The target was the REDY-like protein HapK from Pseudomonadota.

Target sequence: MSAKTIIVFFNLKSTTDESQYLQWAKESDLPTVNTLSSVSSFEVFKGISIFGQDKPSPWDYFEVIHIDSADAFLNDIQTDEMQKIVEQFQSFAEDAHFIVTENILTA

Starting minibinder: ESFEKRLERHLRKFIRKLLKKYLKEYEKELKKLKPNSKEAKKIYKKIMKKVAKEAIEEVKKIVEPGSDVIPYIALVVEITKEELAAQ

Folding the sequences together gives this model.
């Protein structure tokens, strides 16, 4: 099984308090996901702007999740803890896309 | 002393024992690697995940059934990082 990178992008709901999302991400999301055996790293990025333009990012947040394999990750997220994390994420976010990618060209 | 303080103290002792166990299991592999190499960091990360998984199961034995474990996961991770750094 080859390593994958899940690239996530989403907006916060208009009803979401950004500081509450960030606190939850720091205290619950990041610690929980980073304990999964299949996850080698999990990082959250705030969308700032389109590079070279004075224009805001089209997405509020991005996540990069490096995983050992899609199957291992799918097994790891079946726990009650991860199901709650998913529910909590869904309470903060809208229009989320989880894109499974593969690093096919390395410098 | 509060429940949280007692739990933290118990987990710290539990995690310290686990870290010593896993560090010994991987001692031979670690001795072959440069201390800050990418390969060594992968082994330490693997050890931390094994420790955290077992410590989370220990939390489940201590707290009431059906309790939300997620807040304790952050505590386990923090303690594991601190104790590994102290090794």
């Amino acid at each position: 099984m080859s390593a994958k990178t899940i690239i996530v992008f989403f907006n916060l709901k208009s009803t979401t308090d950004e500081s509450q999302y960030l606190q939850w991400a720091k205290e619950s999301d990041l610690p929980t996901v980073n304990t999964l055996s299949s996850v080698s790293s999990f990082e959250v990025f705030k969308g700032i702007s389109i590079f070279g333009q004075d224009k805001p990012s089209p997405w509020d947040y991005f996540e990069v999740i490096h995983i050992d394999s899609a199957d291992a990750f799918l097994n790891d997220i079946q726990t009650d803890e991860m199901q709650k994390i998913v529910e909590q994420f869904q309470s903060f976010a809208e229009d989320a896309h989880f894109i499974v990618t593969e690093n096919i060209l390395t410098a | 002393e509060s429940f949280e303080k007692r739990l933290e103290r118990h987990l710290r002792k539990f995690i310290r024992k686990l870290l010593k166990k896993y560090l010994k299991e991987y001692e031979k592999e670690l001795k072959k690697l440069k201390p800050n190499s990418k390969e060594a960091k992968k082994i330490y990360k693997k050890i931390m995940k094994k420790v955290a998984k077992e410590a989370i199961e220990e939390v489940k034995k201590i707290v009431e059934p059906g309790s939300d474990v997620i807040p304790y996961i952050a505590l386990v991770v923090e303690i594991t990082k601190e104790e590994l750094a102290a090794q």

Every structure and outcome here comes from computation, and none was measured in an assay.

## Variant 1

Predicted affinity after Asp68His+Val69Asn+Ile70Tyr was reduced. Binder Ile70, in helix 3, had packed against the target's Ser28, Glu81, Lys84 and Ile85, while the two loop residues before it only grazed that surface. Tyrosine may have been too bulky, but the variant could not be placed reliably, and no single change could be blamed.

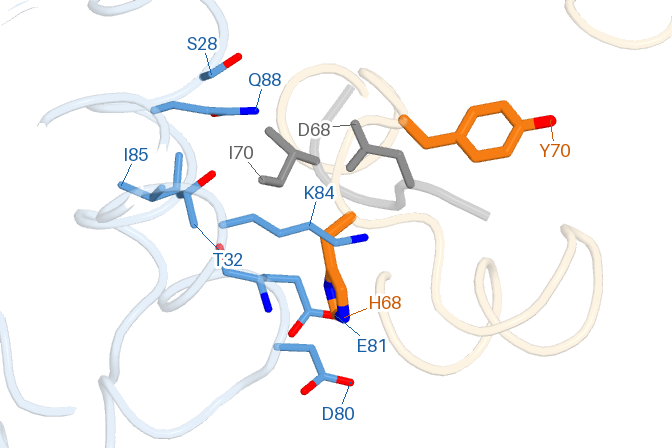
Ile70Tyr+Asp68His overlaid on the template's pose near target Ser28, Glu81, Lys84 and Ile85, with old side chains gray, new ones orange and target residues blue. These views use one predicted model apiece and draw its polar contacts as dashes; the text goes by what most predictions agree on, which may be fewer bonds.

## Variant 2

With Lys60Arg, the binder was predicted to hold the target less firmly. Lys60, in helix 2, had formed a salt bridge with target Glu81. Arginine kept the charge yet gave no dependable pose, so lysine's particular reach or shape may have mattered.

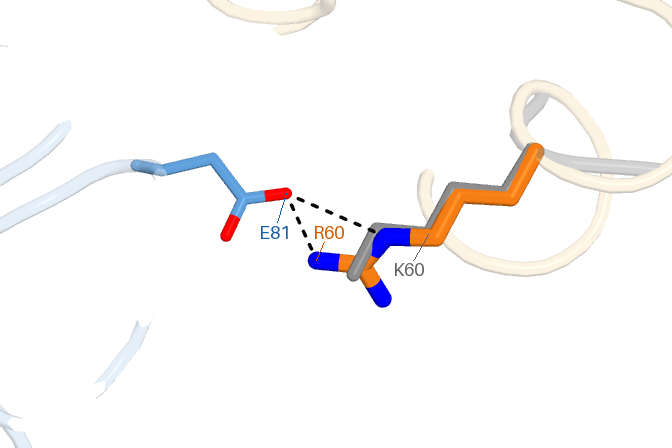
Lys60Arg beside target Glu81.

## Variant 3

It seemed that Lys45Arg+Val77Lys left the computed affinity lower. Lys45, in helix 2, had hydrogen-bonded to the backbone of target Ser40, and Val77, in helix 3, had brushed target Pro31 and Thr35. The new complex was uncertain, and the two effects could not be separated.

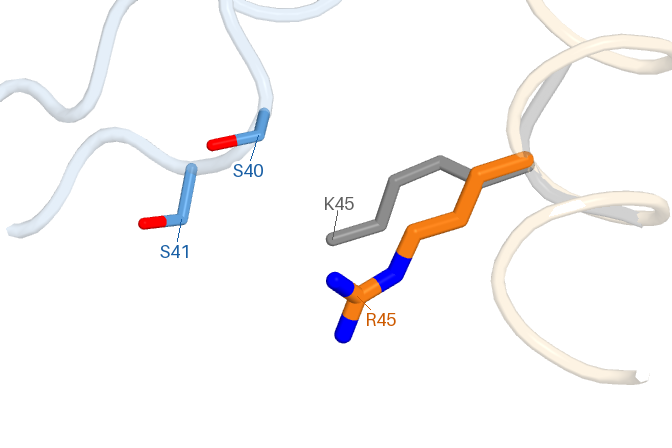
Lys45Arg overlaid on the template's pose near target Ser40 and Ser41.

## Variant 4

Within the binder, Lys49Arg+Asp68Ser decreased the modelled affinity. From helix 2, Lys49 had hydrogen-bonded to the backbone of target Leu36 and Val39 and leaned on Leu36. Arginine's broad tip may have fitted that loop poorly, though the binding mode was unresolved and the loss of binder Asp68 could also have contributed.

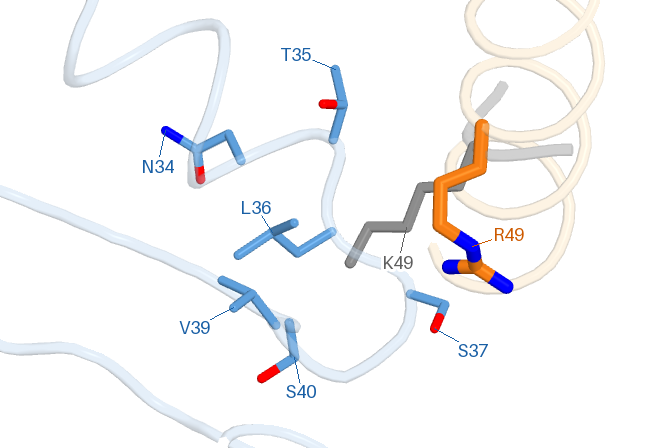
Lys49Arg by the target stretch from Asn34 to Ser40.

## Variant 5

In the modelled complex, Lys60Thr bound less favorably than the template, with no settled position on the target. Threonine is short and neutral, so it could not replace the salt bridge to target Glu81. Together with the arginine result, this suggested that both charge and geometry counted here.

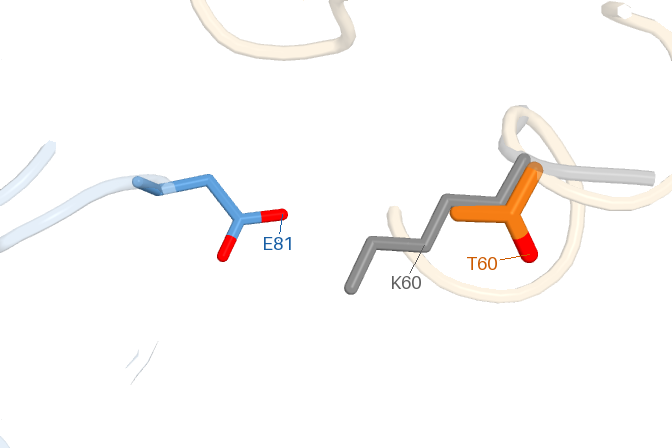
Lys60Thr overlaid on the template's pose beside target Glu81.

## Variant 6

Expected affinity after Ile70Glu fell. The change put a carboxylate where isoleucine had nestled against target Ile85 and Glu81. No trustworthy arrangement emerged, but burying a charge beside another acid was a plausible cost.

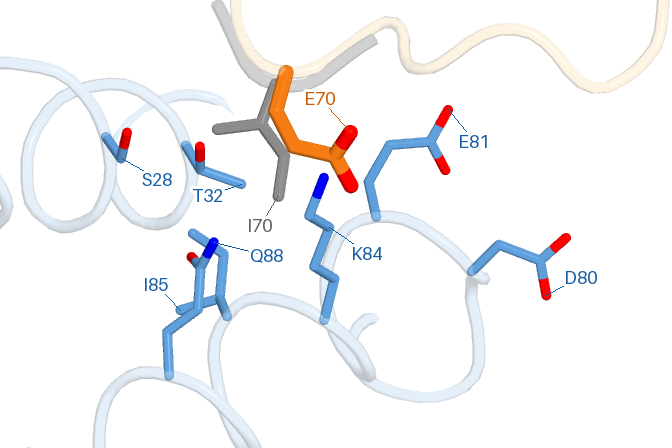
Ile70Glu among target Ser28, Glu81, Lys84 and Ile85.

## Variant 7

With Lys49Asn+Ile56Leu, the binder's predicted grip weakened. Asparagine probably could not reach the target backbone as Lys49 had, while Ile56, also in helix 2, had only skimmed target Thr35. With the docking in doubt, either change might have been responsible.

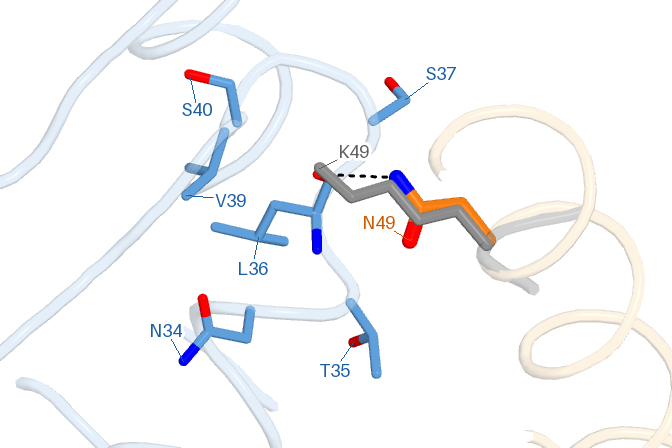
Lys49Asn near target Thr35, Leu36, Ser37 and Val39.

## Variant 8

Ile70Ser appeared to leave the predicted affinity lower, and the binder's placement became unclear. A small polar side chain would cover little of the target patch between Ser28 and Ile85, so lost nonpolar packing was the likely cause.

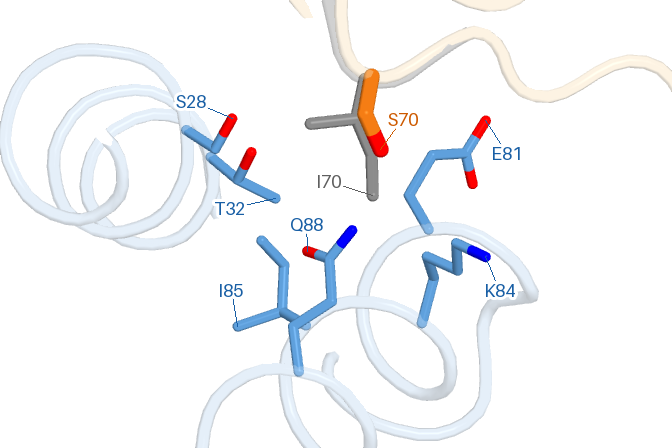
Ile70Ser facing target Ser28, Glu81, Lys84 and Ile85.

## Variant 9

The Asp68Gln change decreased the binder's computed affinity and left no convincing pose. This loop aspartate had made only glancing contact with target Lys84, too little to explain the result. Its charge may have helped at a distance, or it may have steadied the start of helix 3.

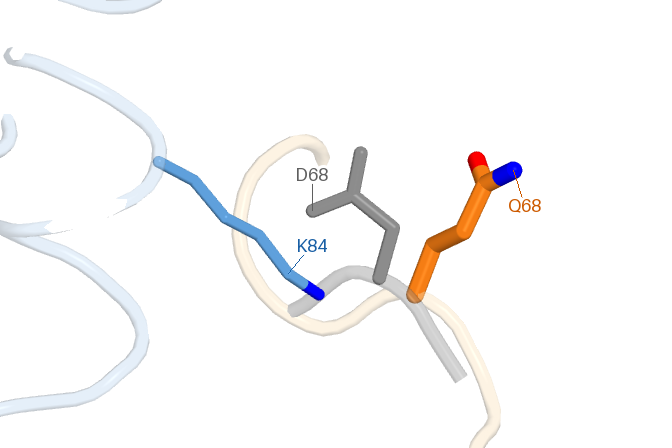
Binder Asp68Gln overlaid on the template's pose near target Lys84.

## Variant 10

In the calculations, Lys45Tyr+Ala52Pro+Ile56Met bound less favorably than the template. All three changes lay in helix 2, where Lys45 had bonded to target Ser40 and Ala52 had rested on target Thr35. Proline tends to disrupt a helix, making it a natural suspect, but the complex was ill-defined and nothing isolated it.

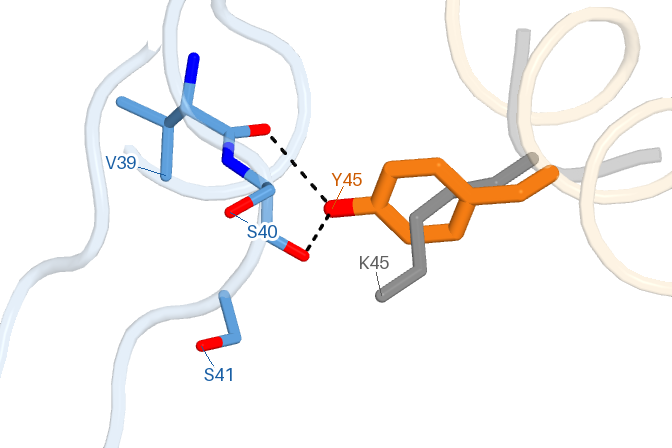
Lys45Tyr near target Val39, Ser40 and Ser41.

## Variant 11

Predicted affinity after Ile70Gly dropped, again without a credible binding mode. Glycine removed the side chain that had packed on the target and probably loosened helix 3. Every replacement tried here had fared worse, consistent with a need for a medium-sized hydrophobic residue.

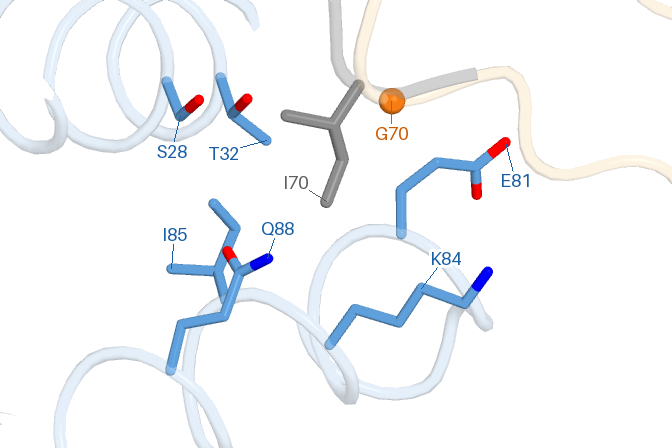
Ile70Gly opposite target Ser28, Glu81, Lys84 and Ile85.

## Variant 12

With Ala74Lys, the binder was predicted to hold the target more firmly. Ala74, in helix 3, had packed only against target Pro31. Lysine kept that contact and extended to target Glu27, lying against it and forming a salt bridge. Its long aliphatic stem and charged tip apparently suited a proline with an acid nearby. This variant became the template.

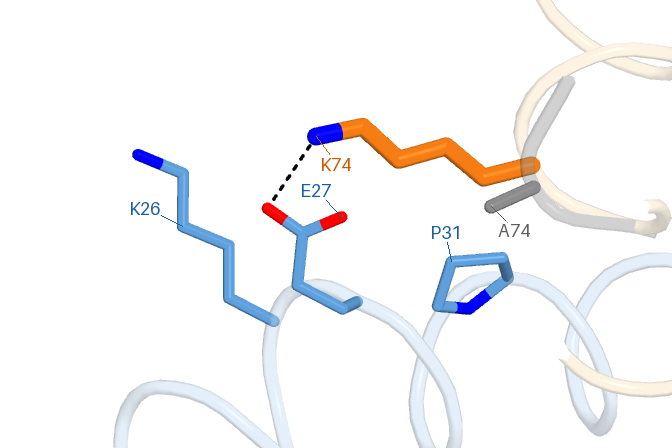
Ala74Lys with target Lys26, Glu27 and Pro31.

## Variant 13

It seemed that Lys49Ser left the modelled affinity higher. Serine gave up lysine's hydrogen bonds to the backbone of target Leu36 and Val39, bonding instead to the backbone of Thr35 and packing on Ser37. Binder Lys45 shifted too, releasing target Ser40 for backbone bonds to Asn34 and Leu36 and contact with Ser37.

A very small side chain at 49 may have opened this loop to Lys45 in a way arginine or asparagine did not, although those had been tried only alongside other changes. The serine was carried forward.

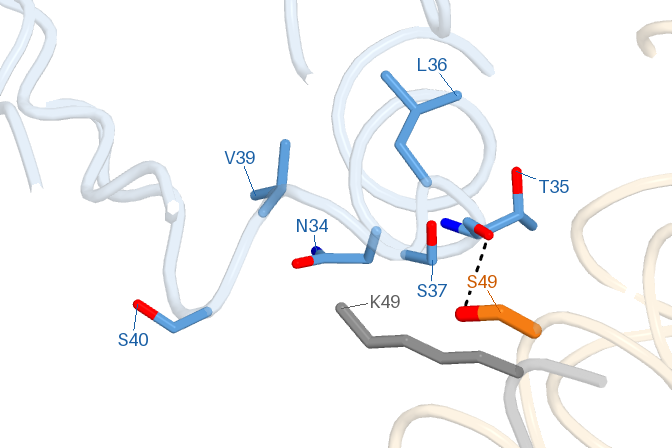
Lys49Ser by target Thr35, Leu36, Ser37 and Val39.

## Variant 14

Within the binder, Lys45Arg+Val63Ile increased the predicted affinity. Lys45 had been bonding to the backbone of target Asn34, Leu36 and Val39. Arginine instead bonded to the Ser37 backbone, packed on Val39 and Ser40, and made a salt bridge with the target's Asp68. Elsewhere, binder Val77 came to rest on target Asn34, and a Lys53 salt bridge with Asp76 appeared.

Binder loop residue 63 had no steady target contact before or after, so arginine was the likelier contributor, though it was not tested alone. Its poorer showing in variant 3 might have reflected Val77Lys or the lysine then at 49. Both changes joined the template.

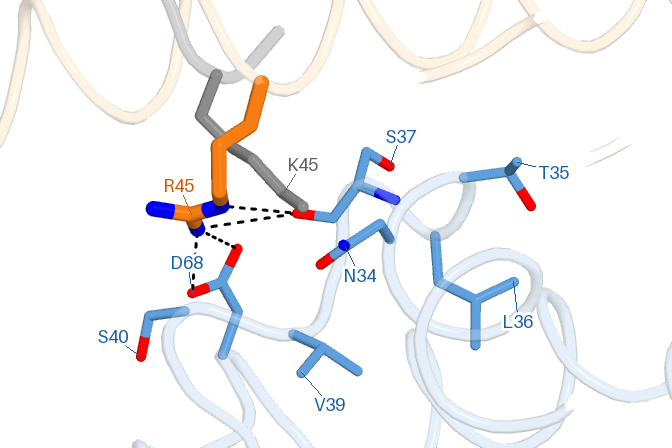
Lys45Arg with target Ser37, Val39, Ser40 and Asp68.

## Variant 15

In the modelled complex, Lys34Pro+Met48Lys+Thr80Ile bound more favorably than the template. These binder positions, in a loop, helix 2 and helix 3 respectively, never touched the target consistently. The Lys53 salt bridge was lost, as was the packing of binder Asp68 on target Lys84 and binder Val77 on target Asn34. The contacts therefore did not explain the gain, which may have come from the binder's own fold. All three changes were kept.

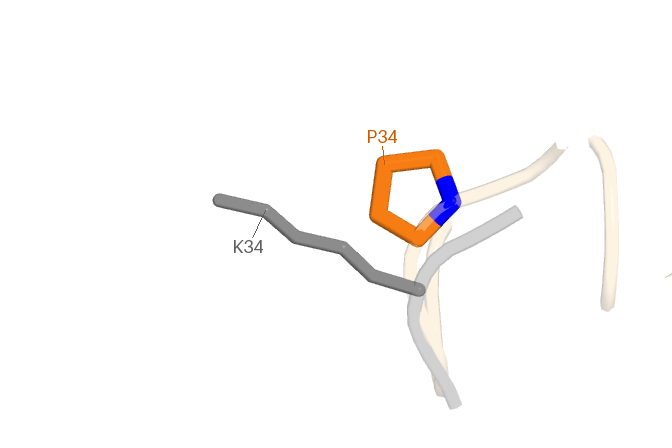
Binder Lys34Pro, with no target residue close enough to be drawn.

## Variant 16

Computed affinity after Val69Gln+Lys74Met was sharply reduced. Binder Val69 had by then been packing on target Glu81, and Lys74 had lain against target Pro31 and Glu27. Methionine could not keep the Glu27 salt bridge, and glutamine made a nonpolar contact polar. Either could have hurt, and no reliable pose was available to distinguish them. The template stayed as it was.

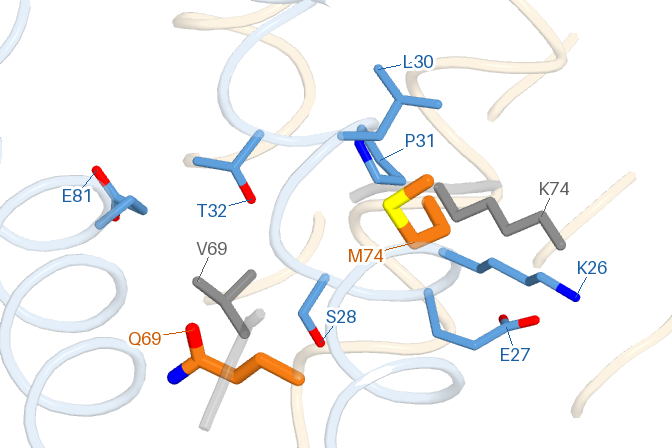
Lys74Met+Val69Gln overlaid on the template's pose near target Glu27, Pro31 and Glu81.

## What the predictions favored

The best design was variant 15, carrying Lys34Pro+Lys45Arg+Met48Lys+Lys49Ser+Val63Ile+Ala74Lys+Thr80Ile. It had a confidently modelled interface and was predicted to bind far better than the starting design.

Final sequence: ESFEKRLERHLRKFIRKLLKKYLKEYEKELKKLPPNSKEAKKIYRKIKSKVAKEAIEEVKKIIEPGSDVIPYIKLVVEIIKEELAAQ

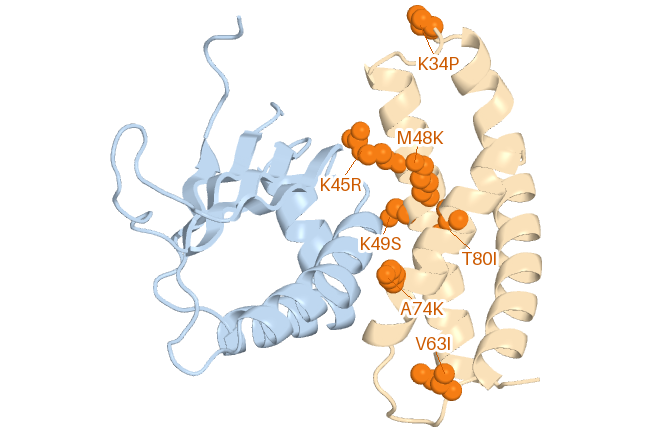
The final complex, with the target pale blue, the binder pale orange and side chains that differ from the start as orange spheres.

The predictions favored a hydrophobic center: binder Ile70 against target Ser28, Glu81, Lys84 and Ile85, supported by Val69 on Glu81 and Ile73 on Pro31, Thr32 and Glu81. Around it, they favored basic residues paired with the target's acids, namely Lys74 with Glu27, Lys60 with Glu81 and Arg45 with Asp68. Along the target stretch from Thr35 to Ser37, small binder residues suited, with Ser49 bonding to the backbone and Ala52 resting on Thr35.

They argued against shrinking or charging binder position 70, and against replacing Lys60, even with arginine, or the binder's Asp68. Tyrosine at 70, proline at 52, lysine at 77, a polar residue at 69 and methionine at 74 were also suspect, though each was seen only in combination. Binder Glu57 remained close to the like-charged target Glu81, a possible liability that went untested.